User: How does this antibody Fv sit on its target, a DUF4031 domain-containing protein from Pseudomonadota?

Target: MTVYVDNEQIQWRGKLWCHMVADTLPELHEFAQKLGLRRSWFQDHGQYWHYDITVSKRNMALALGAVPGDKRTIVTCAKKLKEEN

Starting design: VH: QVQLQQSGAELARPGASVKLSCKASGYTSTGSLDQWLKQRPGQGLEWIGAIIEVLDIIKFTQKFKDKATLTADKSSTTAYMQLSSLASEDSAVYYCARLFLNDDFRAYWGQGTTLTVSS VL: QAVVTQESALTTSPGETVTLTCRSSTGASDFRALLNWVQEKPDHLFTGLIGGTRPHSPGVPARFSGSLIGDKAALIITGAQTEDEAIYFCALLQNLRFVFGGGTKLTVL

Reply: It lies across a mostly helical patch. In the heavy chain (HC), Leu55 rests against target Leu35 and Met60, Ile57 against Leu64, and Leu101 against Ser56 and Met60. Target Asn59 meets HC Phe105 and hydrogen-bonds with the backbones of HC Leu101 and Asp103.

In the light chain (LC), Ala33 and Leu34 touch target Leu62, Leu93 touches Ala63, and Arg32 hydrogen-bonds to the Pro68 backbone. LC Leu96 covers target Ala63 and Leu64 and shares a backbone hydrogen bond with Ala63.

Numbering runs sequentially along each chain. All structures and outcomes here come from computation, not measurement.

User: What does LC Leu96Ser do in CDR-L3?

Reply: It ranks lower than the start. Serine is small and polar, so it probably cannot replace leucine's hydrophobic cover over target Ala63 and Leu64, though the variant cannot be placed reliably.

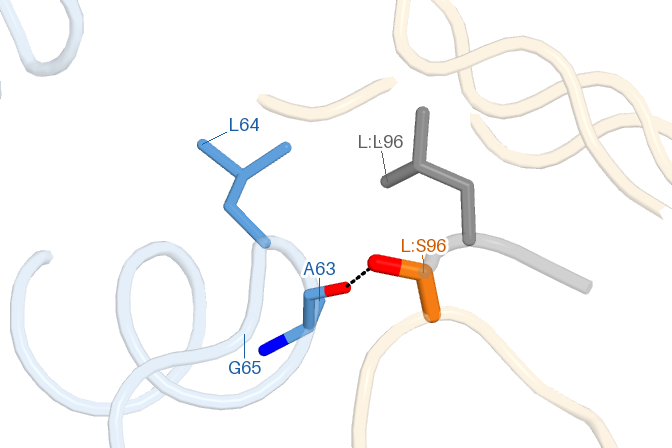
LC Leu96Ser beside target Ala63, Leu64 and Gly65, with the old side chain gray, the new one orange and target residues blue. These views use one predicted model apiece and draw its polar contacts as dashes; a bond that most other predictions lack is treated as absent in the text.

User: And HC Leu101Ile/LC Leu96Arg?

Reply: The pair comes out far behind, with no dependable binding geometry. Branching near the backbone might disturb the HC 101 bond to target Asn59, and arginine brings charge toward target Leu64. Either could be responsible.

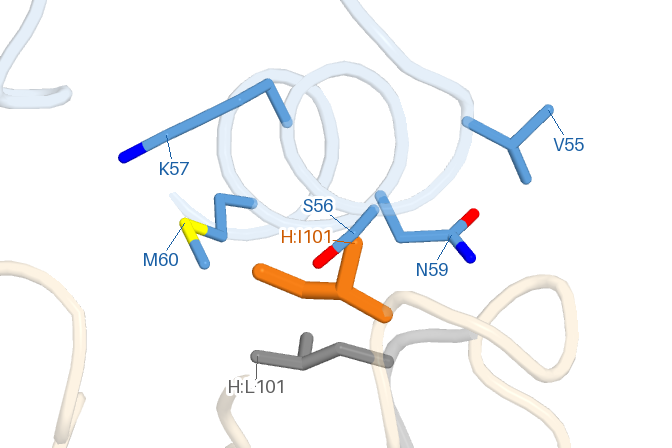
HC Leu101Ile laid onto the earlier pose, near target Ser56, Asn59 and Met60.

User: What about HC Leu55Trp/Leu101Gln?

Reply: This is predicted to be strongly deleterious. Both leucines touch target Met60, where a bulky ring or a polar amide may fit poorly. The new contacts are too uncertain to tell.

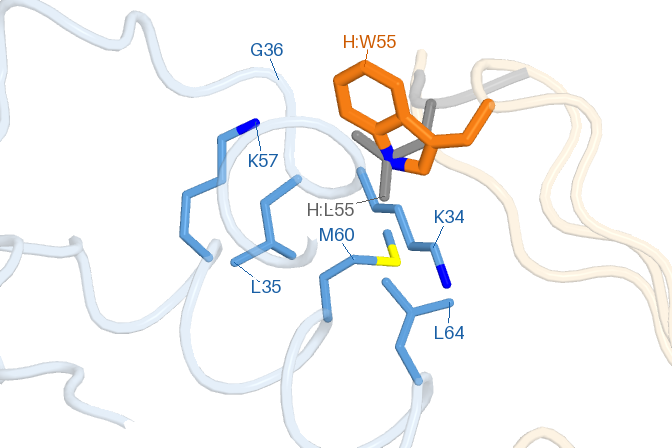
HC Leu55Trp near target Leu35, Met60 and Leu64.

User: How does LC Phe98Leu fare?

Reply: It ranks higher and becomes the current lead. Neither side chain at this CDR-L3 position holds a target contact, so the effect is presumably indirect. Elsewhere, HC Val54 gains contact with target Met60, HC Leu101 reaches Ala63, and HC Asn102 hydrogen-bonds to Ser56.

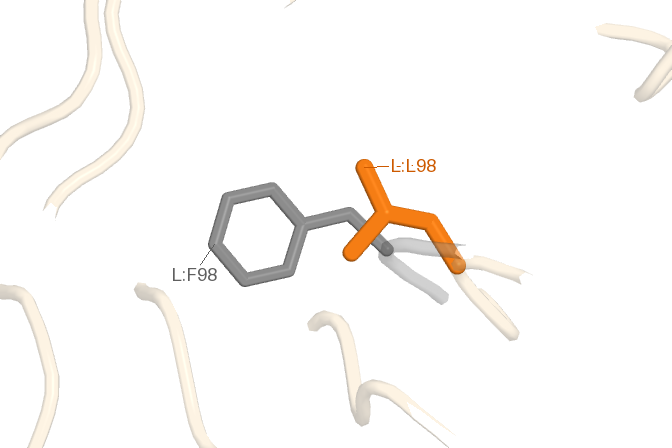
LC Phe98Leu, with no target residue close enough to draw.

User: From there, HC Ile57Phe/Phe105Trp?

Reply: That step ranks far lower. In CDR-H2, isoleucine now touches target Lys34 and Leu64, while phenylalanine keeps only Leu64. In CDR-H3, tryptophan trades target Leu62 for Met60 and Ala63 and bonds to the Asn59 backbone. The larger rings may displace neighbors, since HC Leu55 leaves target Leu35 and HC Leu101 loses its Asn59 bond.

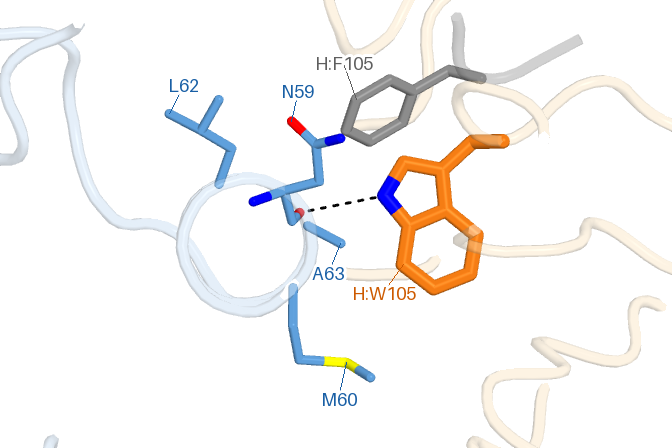
HC Phe105Trp with target Asn59, Met60, Leu62 and Ala63.

User: What happens with LC Asp30Glu in CDR-L1?

Reply: It comes out far behind. Aspartate has no stable target contact, and glutamate only grazes target Pro68. The HC contacts gained with LC Phe98Leu disappear, suggesting that the longer acid shifts the fit.

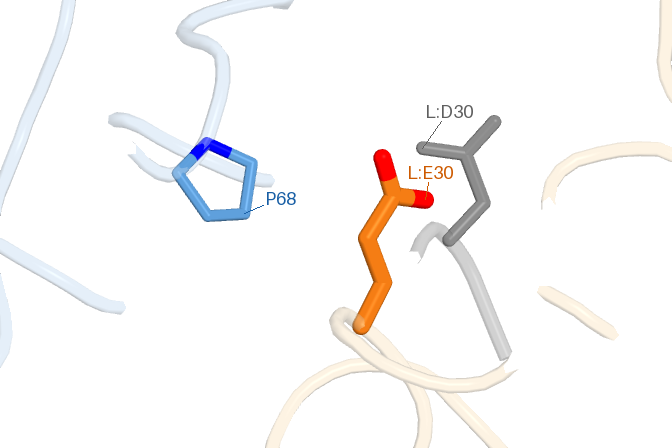
LC Asp30Glu beside target Pro68.

User: And LC Leu96Ala?

Reply: It is predicted to be strongly deleterious. The backbone bond to target Ala63 survives, but the packing against Ala63 and Leu64 goes, and HC Asn102 loses target Ser56. A methyl group appears too short for this hydrophobic spot.

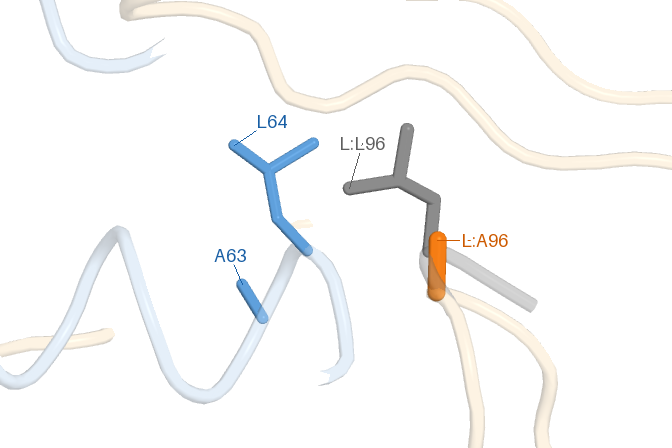
LC Leu96Ala with target Ala63 and Leu64.

User: What of LC Ser29Val/Arg32Leu?

Reply: Together they rank far lower. Neither original residue steadily engages the target in the current lead, and the variant's placement is uncertain, so contacts do not explain the drop.

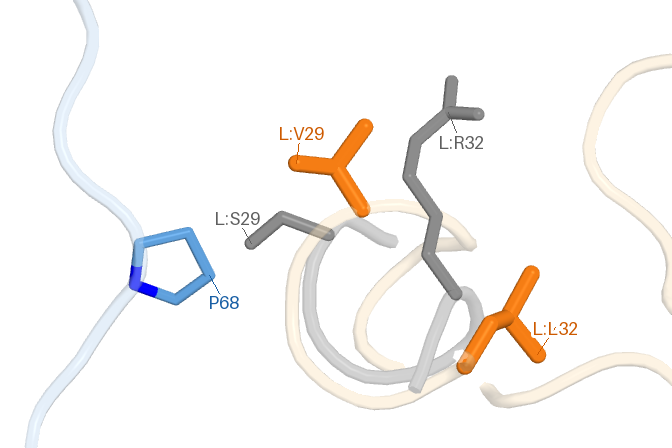
LC Ser29Val/Arg32Leu near target Pro68.

User: How about HC Ile57Leu/LC Ser29Val?

Reply: The prediction puts it far behind. HC Leu57 keeps target Leu64 but loses Lys34, while LC 29 stays out of contact. CDR-H3 contacts also rearrange, with HC Asn102 losing target Ser56. This step cannot separate the two substitutions.

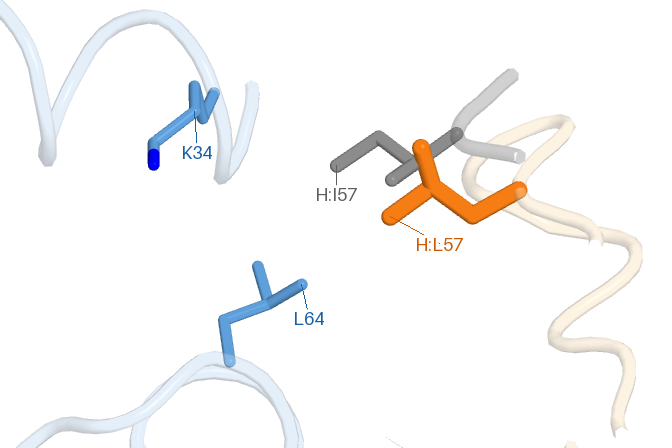
HC Ile57Leu with target Lys34 and Leu64.

User: What does HC Gly31Leu/LC Leu96Met do?

Reply: It is predicted to be beneficial, and both substitutions join the current lead. In CDR-H1, glycine only brushes target Met60, whereas leucine lies against Ser56 and Met60. LC Met96 gives up packing with target Ala63 but retains the backbone bond and the Leu64 contact. Added hydrophobic cover at Met60 is a plausible reason, though neither substitution is tested alone.

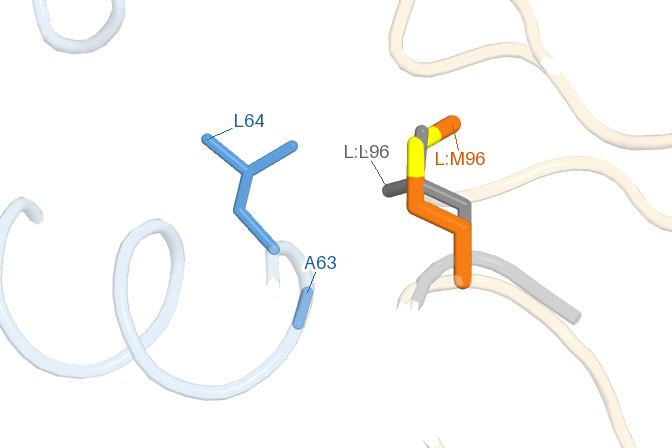
LC Leu96Met with target Ala63 and Leu64.

User: And HC Leu33Ile/LC His56Asp?

Reply: This ranks far lower. HC 33 goes from skimming target Ala63 to skimming Met60 as well, and LC 56, in CDR-L2, makes no lasting contact either way. The cost may be indirect, as HC Val54 loses target Met60 and HC Leu101 loses its Asn59 bond.

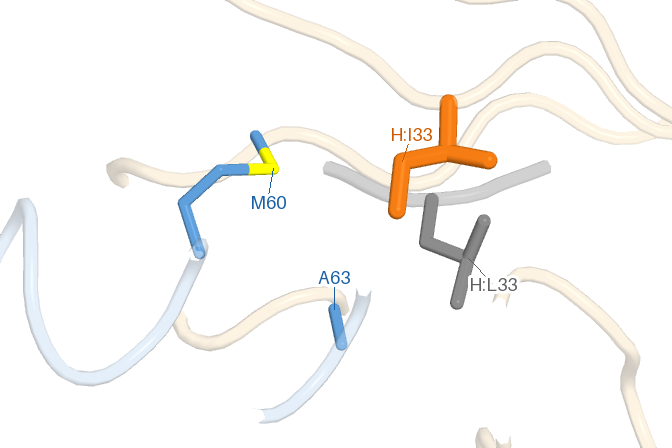
HC Leu33Ile near target Met60 and Ala63.

User: What about LC Ser29Val alone?

Reply: It comes out far behind. Neither serine nor valine holds a target contact, so the interface offers no explanation. The substitution may therefore have contributed to both earlier results that included it.

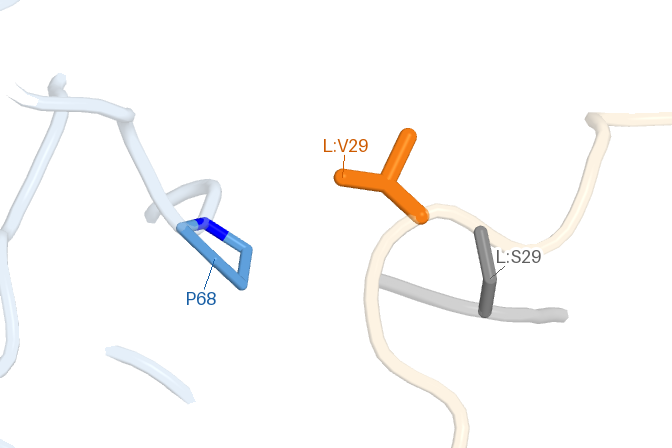
LC Ser29Val near target Pro68.

User: How does HC Phe105Tyr/LC Asp30Glu fare?

Reply: It is predicted to be strongly deleterious. Phenylalanine's packing against target Asn59, Leu62 and Ala63 gives way to a tyrosine hydrogen bond with the Met60 backbone. LC 30 moves from the edge of target Pro68 onto Leu62. With HC Leu55 also leaving target Leu35, the binder seems to shift at the expense of hydrophobic HC contacts.

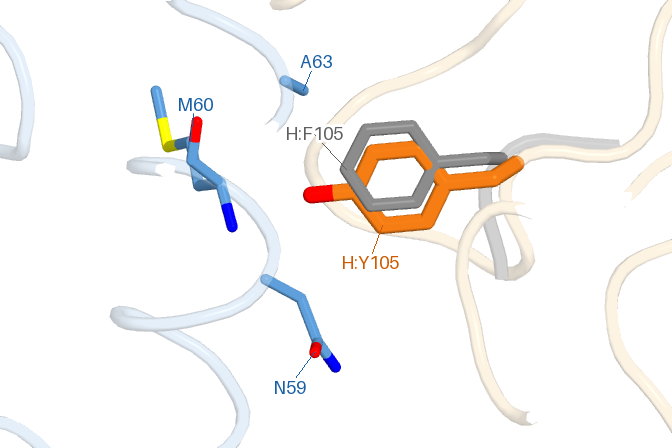
HC Phe105Tyr near target Asn59, Met60 and Ala63, with the old binder laid onto the new pose.

User: And LC Asp30Leu/Ser57Thr?

Reply: The pair comes out ahead and is carried forward. Where aspartate only grazes target Pro68, leucine settles against Val67 and Pro68, a nonpolar loop segment that probably suits it better than an acid. LC 57 has no stable contact before or after, but its contribution cannot be excluded.

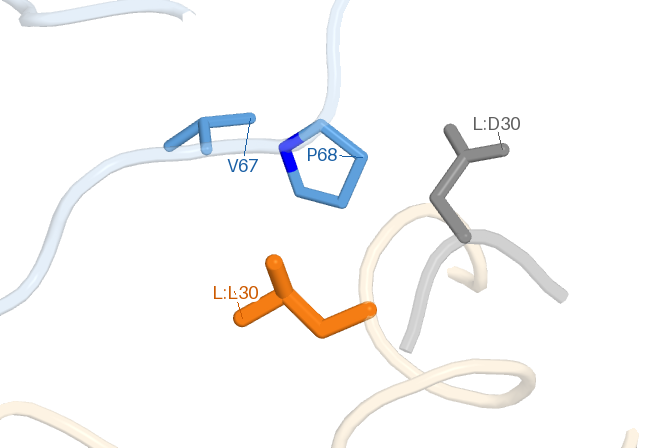
LC Asp30Leu with target Val67 and Pro68.

User: What happens with HC Ile57Leu/Leu99Ile?

Reply: It ranks far lower. HC 57 exchanges target Leu64 for Lys34, HC 99 remains out of contact, and HC Leu101 loses packing against target Asn59. Isoleucine's shape may matter at HC 57, although every replacement there comes with a second substitution.

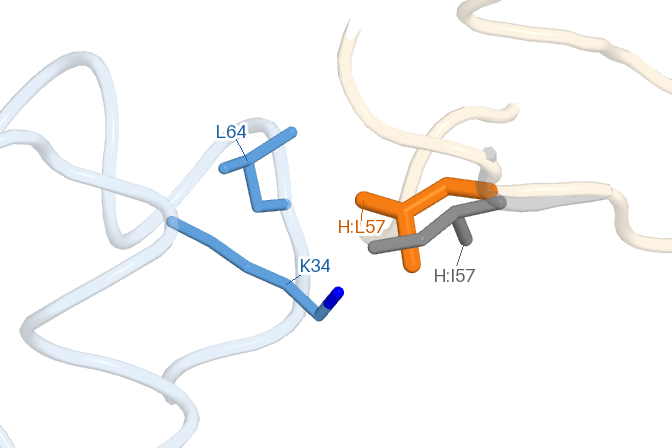
HC Ile57Leu near target Lys34 and Leu64, with the old binder laid onto the new pose.

User: And HC Phe105Tyr/LC Arg32Leu?

Reply: This is predicted to be about neutral, so the current lead stays. Tyrosine loses target Leu62 and Ala63 but remains against Asn59 and bonds to its backbone. LC 32 holds no contact either way, while LC Phe31 gains target Val67 and Pro68. Gains and losses may balance.

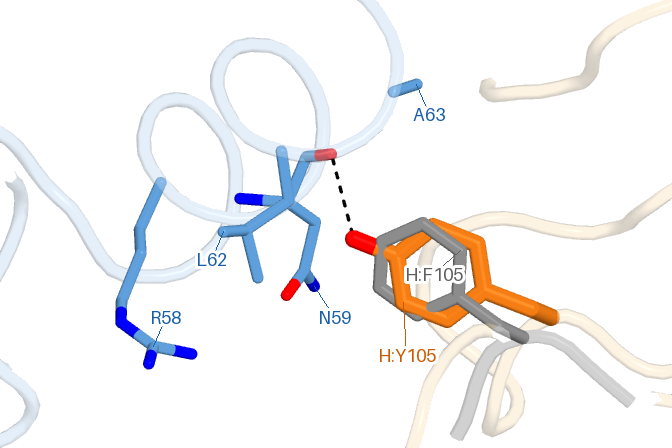
HC Phe105Tyr with target Arg58, Asn59, Leu62 and Ala63.

User: Which design is best overall?

Reply: The one carrying HC Gly31Leu and LC Asp30Leu/Ser57Thr/Leu96Met/Phe98Leu. It ranks far higher than the start, and its interface is confidently predicted.

Final design: VH: QVQLQQSGAELARPGASVKLSCKASGYTSTLSLDQWLKQRPGQGLEWIGAIIEVLDIIKFTQKFKDKATLTADKSSTTAYMQLSSLASEDSAVYYCARLFLNDDFRAYWGQGTTLTVSS VL: QAVVTQESALTTSPGETVTLTCRSSTGASLFRALLNWVQEKPDHLFTGLIGGTRPHTPGVPARFSGSLIGDKAALIITGAQTEDEAIYFCALLQNMRLVFGGGTKLTVL

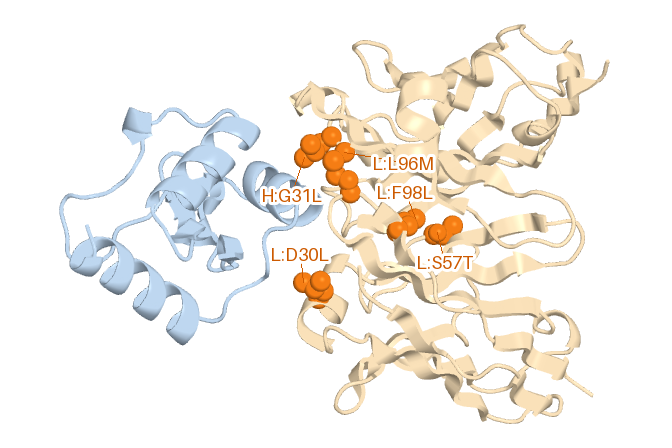
The final complex, with the target pale blue, the binder pale orange and side chains that differ from the start as orange spheres.

User: What does this target want from a binder?

Reply: The predictions favor medium-sized hydrophobic side chains over its helical patch: HC Leu31 and Leu55 at target Met60, HC Ile57 and LC Met96 at Leu64, and HC Leu101 and LC Leu93 at Ala63. HC Phe105 lays an aromatic ring across target Asn59, Leu62 and Ala63, and LC Leu30 extends the nonpolar cover to Val67 and Pro68.

Hydrogen bonds complete the modelled fit, from the HC Leu101 backbone to target Asn59, from HC Asn102 to Ser56 and Asn59, and from the LC Met96 backbone to Ala63. Away from direct contact, leucine is favored over phenylalanine at LC 98.

The predictions disfavor small side chains at LC 96, glutamate at LC 30 and valine at LC 29. Replacing HC Leu55, Ile57 or Leu101, or putting tryptophan at HC 105, also looks risky, though that evidence comes only from paired substitutions.